Nanobody replacements against a citrate lyase acyl carrier protein

The surface covered by the binder consisted of a helix carrying both acidic and basic side chains, a neighbouring strand, and the loop leading into that strand. It belonged to the citrate lyase acyl carrier protein of an unclassified Desulfovibrio, and the binder was a nanobody of 126 residues. All structures and outcomes described here were computed, and none was confirmed by experiment.

Target sequence: MHLSKIGEAGSAERGDILVTVTPAQEAGIQVELTGKPVILKQFGRQIKELIAETAAKSGVQHALISAKDGGALDCTIKARVRAAIQRAV

Starting nanobody: QVQLQESGGGLVAAGGSLRLSCAASGNISNIFSLGWYRQAPGKERELVASITSYGSIDYADSVKGRFTISRDNAKNTVYLAMASLKPEDTAVYYCAALGLRYNPETGRLRLYPNYWGQGTQVTVSS

The predicted pose of the binder on its target:
């Protein structure tokens, strides 16, 4: 899959996650995550892994994914990542 | 760099079984997931099964209940047990790995593109 533009989905509101997918030249899927410090300290790596894995399974190989977590469930995170990728194609 | 070696493919009659193996070598300390993809002639490569280092498993719907993925972490090897094989399972089967790098000081996480094996042919005769 080849990304041609910036794609975005979701919001930073409670129970959601705002996901922005940007095409990148560097190999791999880099994830940046912001949110509540306590949640990020405890679960931040797991959330980043879920974001990156969801993108990789969608066929992405070169991207920067920025996310602002408002406390989203795993299913919401996956859905927003997929939608942002579709909008970046 | 990760190197992947598939084995176990071949010709089998419909309803039969095969077990594929994929041995990972090289810089394997950062492997996040191992899995199997397949590509039939004229088709796109599709996920068959994957397993992460923490034990999370995904299967394609078309193989659920017939295929089983497992991982031997000591040998850095993933297996695909294929049962009740159908002619539509005929494809080249590729082992794939996702590498992960995490910097705990910066919080930066990067998943690297799939490392691919050369593939092993599975042919299911009717």
């Amino acid at each position: 899959m080849h990304l041609s533009k910036i794609g975005e989905a979701g919001s930073a509101e409670r129970g959601d996650i705002l996901v922005t997918v940007t095409p990148a030249q560097e190999a791999g899927i880099q994830v940046e995550l912001t949110g509540k410090p306590v949640i990020l300290k405890q679960f931040g790596r797991q959330i980043k892994e879920l974001i990156a894995e969801t993108a990789a399974k969608s066929g992405v190989q070169h991207a920067l994914i920025s996310a602002k977590d408002g406390g989203a469930l795993d299913c919401t995170i996956k859905a927003r990542v997929r939608a942002a990728i579709q909008r970046a194609v | 760099q990760v190197q992947l070696q598939e084995s176990g493919g071949g010709l089998v009659a419909a309803g039969g079984s095969l077990r594929l193996s994929c041995a990972a070598s090289g810089n394997i300390s950062n492997i996040f997931s191992l899995g199997w993809y397949r590509q039939a002639p004229g088709k796109e490569r599709e996920l068959v099964a994957s397993i992460t280092s923490y034990g999370s498993i995904d299967y394609a719907d078309s193989v659920k209940g017939r295929f089983t993925i497992s991982r031997d972490n000591a040998k850095n090897t993933v297996y695909l047990a294929m049962a009740s094989l159908k002619p539509e399972d005929t494809a080249v089967y590729y082992c794939a790995a996702l590498g992960l790098r995490y910097n705990p000081e910066t919080g930066r996480l990067r998943l690297y593109p799939n490392y691919w094996g050369q593939g092993t042919q599975v042919t299911v005769s009717s």

Numbering ran sequentially along each chain and followed no antibody scheme. In the starting model, the binder's CDR3 lay along the target strand, with Leu109 and Leu111 making backbone hydrogen bonds to target Val31 and Ile29. On the helix, binder Phe32 in CDR1 rested against target Glu49 and Glu53, and binder Asp58 in CDR2 formed a salt bridge with target Lys57. A script chose the replacements, and each variant was made from the best design so far.

The first variant combined T52N and R110Y. Binder Thr52 in CDR2 had grazed target Glu53, while Arg110 in CDR3 had formed a salt bridge with target Glu26 and hydrogen bonds to Gln30 and the Ala27 backbone. This variant's predicted binding was far weaker than that of the starting design. It could not be placed reliably on the target. Tyrosine could not have kept the salt bridge, but with two replacements made together, the loss could not be assigned to either.

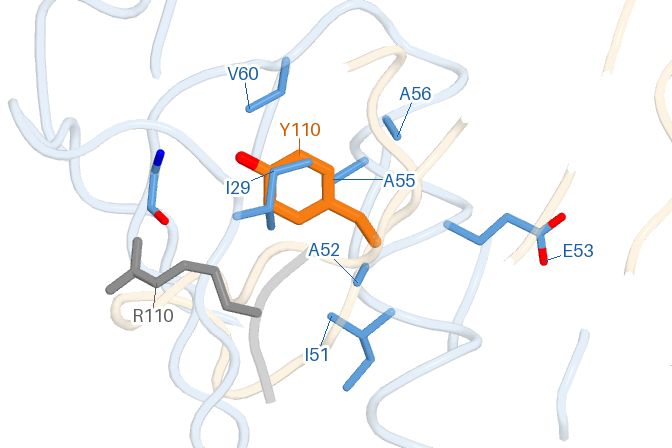
R110Y is shown with the variant laid onto the earlier design's pose, the old side chain in gray, the new one in orange, and target residues including Ile29, Ala52, Glu53 and Ala56 in blue. Dashes in these pictures mark polar contacts in a single prediction; a bond that most other predictions lack is treated as absent in the text.

P113Y replaced a CDR3 proline that had rested on target loop residues Ala27, Gly28 and Gln61. Relative to the starting design, the computed affinity was greatly lowered. No dependable bound arrangement emerged. Tyrosine may have been too large for this spot, or the binder loop may have needed the backbone restraint that proline supplies.

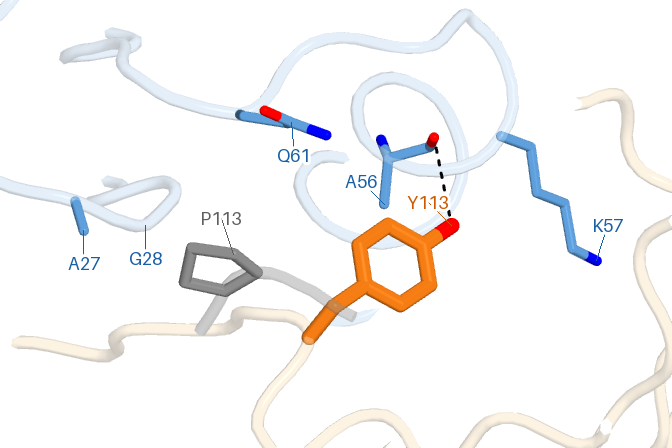
P113Y is shown with target Ala27, Gly28, Ala56, Lys57 and Gln61.

The next variant paired G107D with R110Y. The backbone of binder Gly107 in CDR3 had hydrogen bonded to target Lys48, and Arg110 had engaged target Glu26, Ala27 and Gln30. Introducing the pair was predicted to lower binding sharply. The binder's position became uncertain. Suspicion fell on R110Y, now common to two poor variants, although aspartate could also have disturbed a turn suited to glycine.

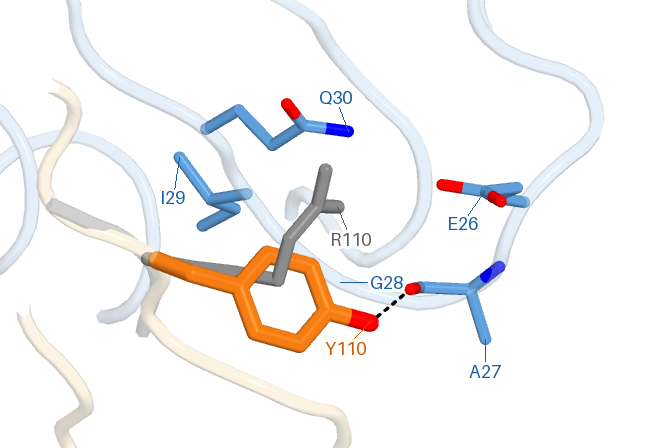
R110Y is shown with the target stretch from Glu26 to Gln30.

P113G removed the binder's proline ring from its place against target Ala27, Gly28 and Gln61. The prediction marked this variant as probably much looser than the starting design. There was no trustworthy complex to inspect. Since both a large residue and the smallest one fared badly, crowding alone was an unlikely explanation, and proline's rigidity and close fit seemed more important.

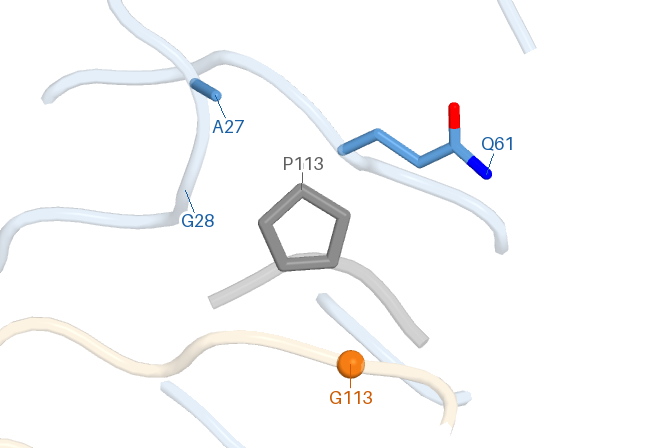
P113G is shown beside target Ala27, Gly28 and Gln61.

L111R changed the CDR3 leucine that had paired its backbone with target Ile29 and laid its side chain against target Ala52. The modelled binding of this variant was far weaker than that of the starting design. The nanobody found no settled placement. Leucine probably filled a nonpolar patch between strand and helix, where burying a charged group would be costly.

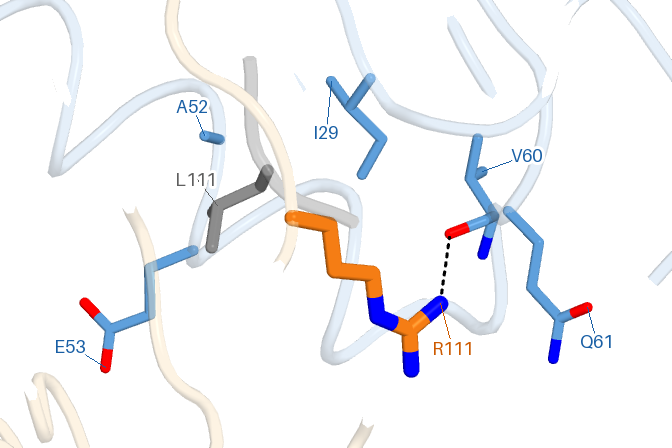
L111R is shown among target Ile29, Ala52, Glu53, Val60 and Gln61.

Y112S shortened a CDR3 tyrosine that had only brushed target Ala27 and Gly28. Compared with the starting design, the expected affinity dropped a long way. No reliable pose resulted, and the tyrosine's slight contacts did not explain so large a loss. Its ring may have supported the shape of the binder loop.

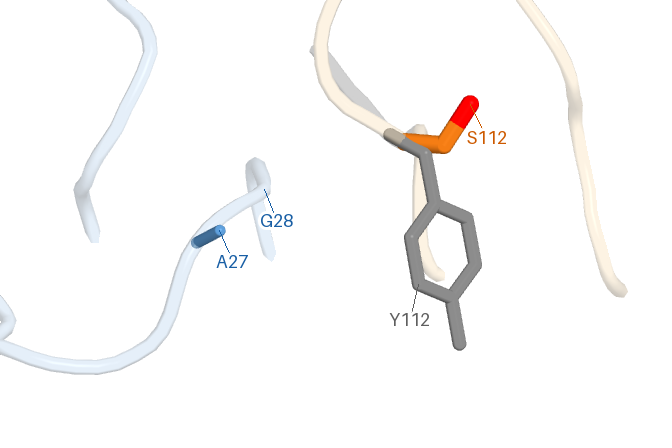
Y112S is shown next to target Ala27 and Gly28.

R110F, made alone, exchanged the binder arginine that had bonded to target Glu26, Ala27 and Gln30 for an aromatic residue. This replacement lowered predicted binding, and the starting design remained the best design so far. Phe110 lay against target Gly28, Ile29 and Gln30, without the salt bridge or hydrogen bonds. The ring's packing apparently did not make up for what arginine had provided.

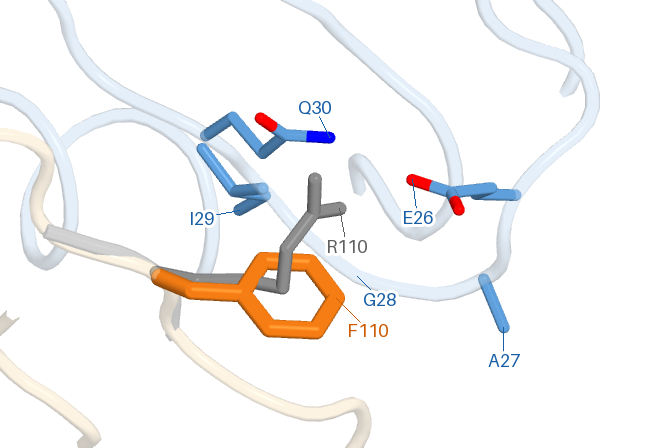
R110F is shown with target Glu26, Ala27, Gly28, Ile29 and Gln30.

I57T and L98R came together, in CDR2 and CDR3 respectively. Neither Ile57 nor Leu98 of the binder had been in steady contact with the target. The pair was computed to be probably tighter than the starting design, and both replacements were carried forward. Arg98 reached target Ala56, and binder Asp58 now pressed against target Lys57 in addition to forming its salt bridge, while Thr57 still made no lasting contact. Arginine's longer reach was a plausible cause, but an effect of Thr57 on its neighbour Asp58 was also possible.

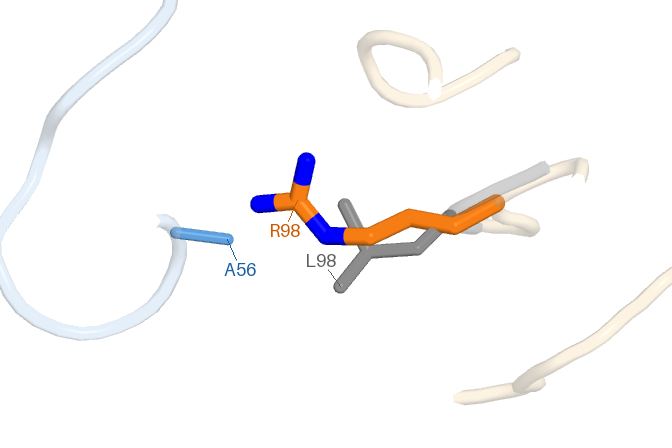
L98R is shown with target Ala56.

R110E reversed the charge of the binder residue that still paired with target Glu26 and hydrogen bonded to Ala27 and Gln30. Binding for this variant was predicted to be far weaker than for the best design so far. Its location on the target was left unresolved. Glutamate near target Glu26 probably turned an attraction into a repulsion.

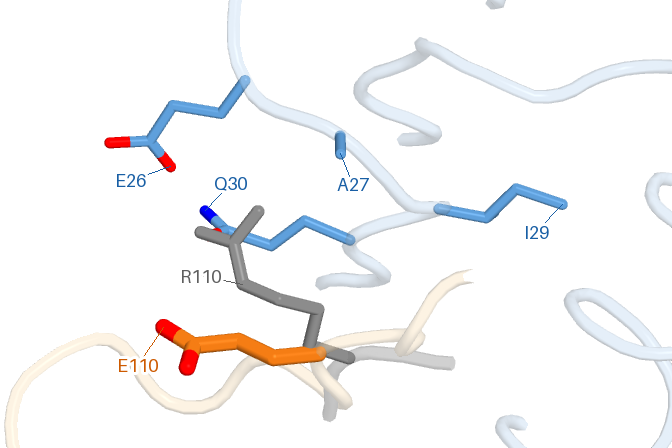
R110E is shown with the variant laid onto the earlier design's pose, near target Glu26, Ala27, Ile29 and Gln30.

Another variant joined L100V with R110I, both in CDR3. Binder Leu100 had leaned on target Glu49, and Arg110 had held its polar contacts with target Glu26, Ala27 and Gln30. Relative to the best design so far, the modelled affinity was about unchanged, and the pair was not kept. Val100 only skimmed target Arg45, while Ile110 and binder Arg108 both settled against target Gln30. Arginine at 110 was therefore dispensable in this setting. Isoleucine's preference for strand conformations and the new packing may have compensated, though the two replacements were not separated.

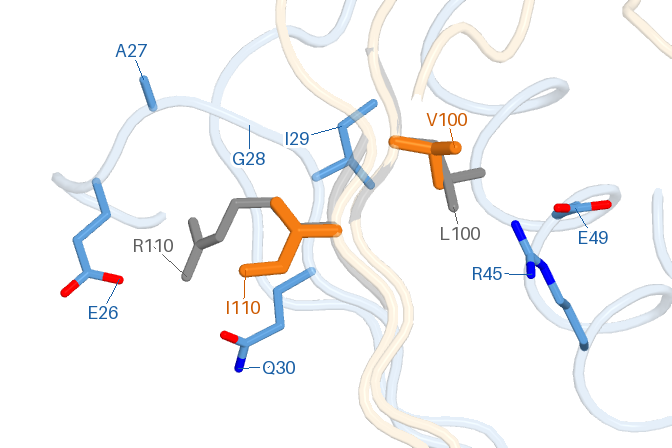
R110I and L100V are shown with target Glu26 through Gln30, Arg45 and Glu49.

Y112A removed the binder ring that had lightly touched target Ala27 and Gly28. Introducing it lowered computed binding below that of the best design so far. Ala112 grazed only target Gly28, and binder Arg110 lost its hydrogen bond to target Gln30, although binder Arg108 gained contact with target Glu32. Together with the serine result, this suggested that tyrosine helped hold its neighbours in position.

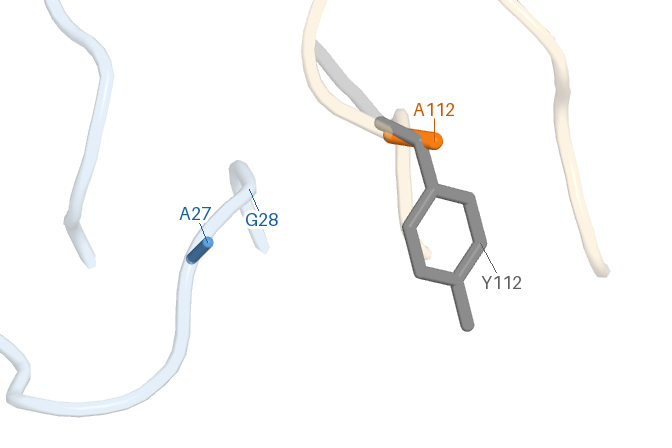
Y112A is shown beside target Ala27 and Gly28.

Y54H altered a CDR2 tyrosine that had made marginal contact with target Glu49. The prediction rated this variant as probably tighter than the best design so far, and the replacement was kept. His54 formed a hydrogen bond to target Glu49. The smaller ring probably put a donor at a better distance from the carboxylate than tyrosine had.

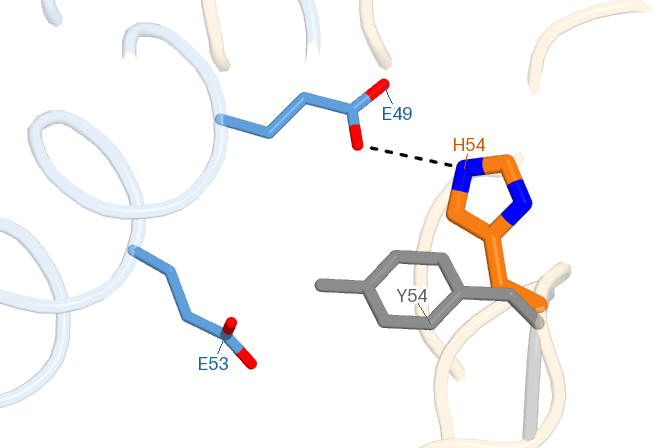
Y54H is shown with target Glu49 and Glu53.

T52N was then made alone, at the CDR2 threonine that had scarcely reached target Glu53. This variant's predicted binding was stronger than that of the best design so far, and it was carried forward. Asn52 hydrogen bonded to target Glu53, probably because its amide extended farther than the threonine hydroxyl. That made R110Y the likelier cause of the first variant's loss, although the surrounding design had changed in between.

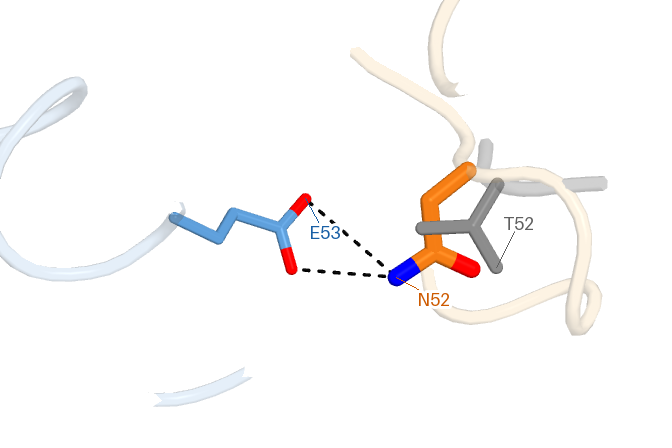
T52N is shown with target Glu53.

L111R was tried in the updated design, where binder Leu111 still paired with the backbone of target Ile29 and sat against Ala52. Against the best design so far, the expected affinity was greatly reduced. Once more, no credible complex formed in the model. The added hydrogen bonds on the helix apparently could not offset a long, charged side chain at this nonpolar position.

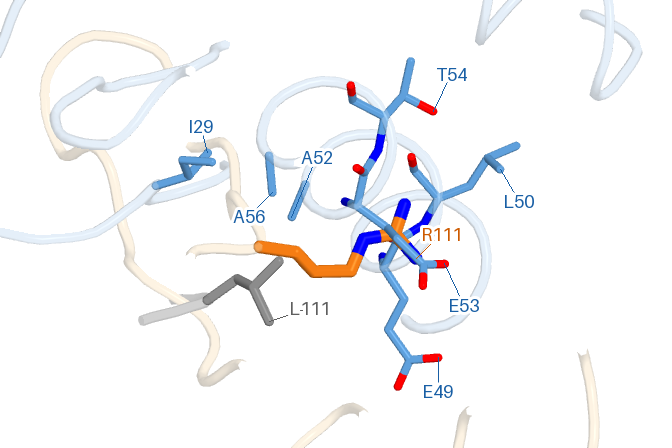
L111R is shown with the variant laid onto the earlier design's pose, among target residues including Ile29, Glu49, Ala52, Glu53 and Ala56.

R98V put a short, branched residue in place of the binder arginine that had rested on target Ala56. The replacement was predicted to weaken binding relative to the best design so far, so Arg98 stayed. Val98 had no persistent target contact. Binder Leu100 also came away from target Glu49, and Pro113 from target Ala27 and Gly28, while binder Arg110 and Tyr112 gained contacts on that same target loop. This isolated a contribution from Arg98, which probably reached the helix where leucine and valine could not and helped seat CDR3.

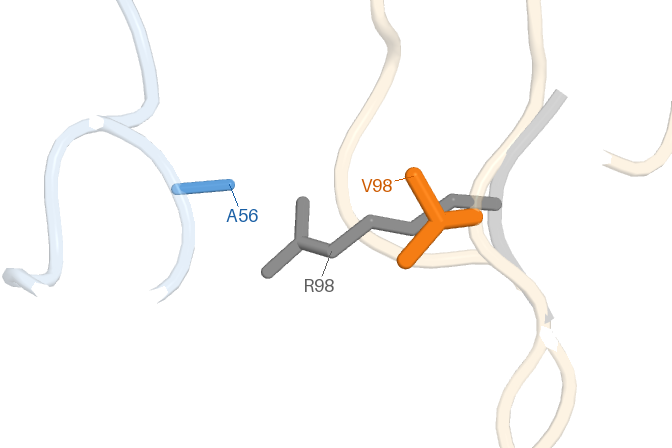
R98V is shown with target Ala56.

D58Y and P113L were made together. Binder Asp58 had lain against target Lys57 in a salt bridge, and Pro113 had covered target Ala27 and Gly28. The pair was modelled as probably far looser than the best design so far. No bound position could be assigned with confidence. The loss agreed with the other replacements of Pro113, but removal of the salt bridge could also have contributed.

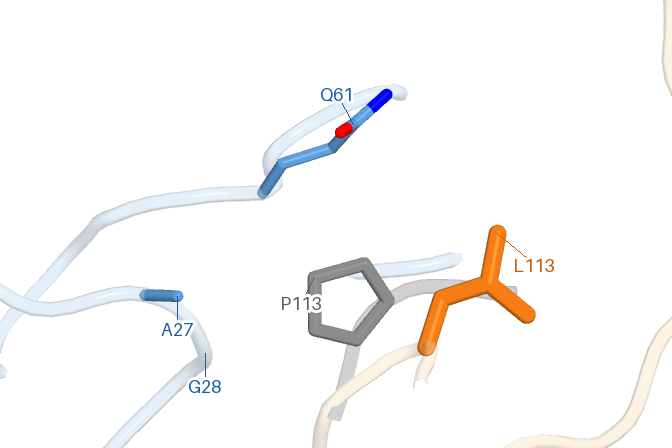
P113L is shown with target Ala27, Gly28 and Gln61.

The best design overall carried T52N, Y54H, I57T and L98R. Its predicted binding was far stronger than that of the starting nanobody, and its interface was modelled with confidence. That interface also included a salt bridge between binder Arg108 and target Glu32.

Final nanobody: QVQLQESGGGLVAAGGSLRLSCAASGNISNIFSLGWYRQAPGKERELVASINSHGSTDYADSVKGRFTISRDNAKNTVYLAMASLKPEDTAVYYCAARGLRYNPETGRLRLYPNYWGQGTQVTVSS

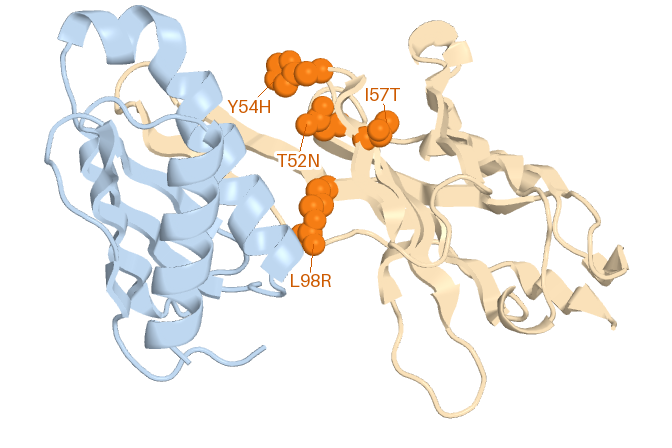
The whole final complex is shown with the target in pale blue, the binder in pale orange, and the side chains that differ from the start as orange spheres.

The predictions favored a binder that kept its CDR3 paired with the target strand and added contacts along the helix. On the strand side, that meant binder Leu109 and Leu111 bonding through their backbones to target Val31 and Ile29, with the nonpolar side chain at 111 against target Ala52, followed by tyrosine at 112 and proline at 113. Arginine at binder position 110 suited target Glu26 and Gln30, although isoleucine was tolerated alongside L100V. On the helix, they favored well-placed hydrogen bond donors, binder Asn52 for target Glu53 and His54 for target Glu49, and a long arginine at 98 reaching target Ala56. Binder Phe32, Tyr102, Arg108 and Leu109 were never replaced, and positions 57, 58, 100 and 107 were never changed alone, so their individual needs remained open. The predictions disfavored arginine at 111, small residues at 112, loss of the proline at 113, and an acidic or aromatic side chain at 110.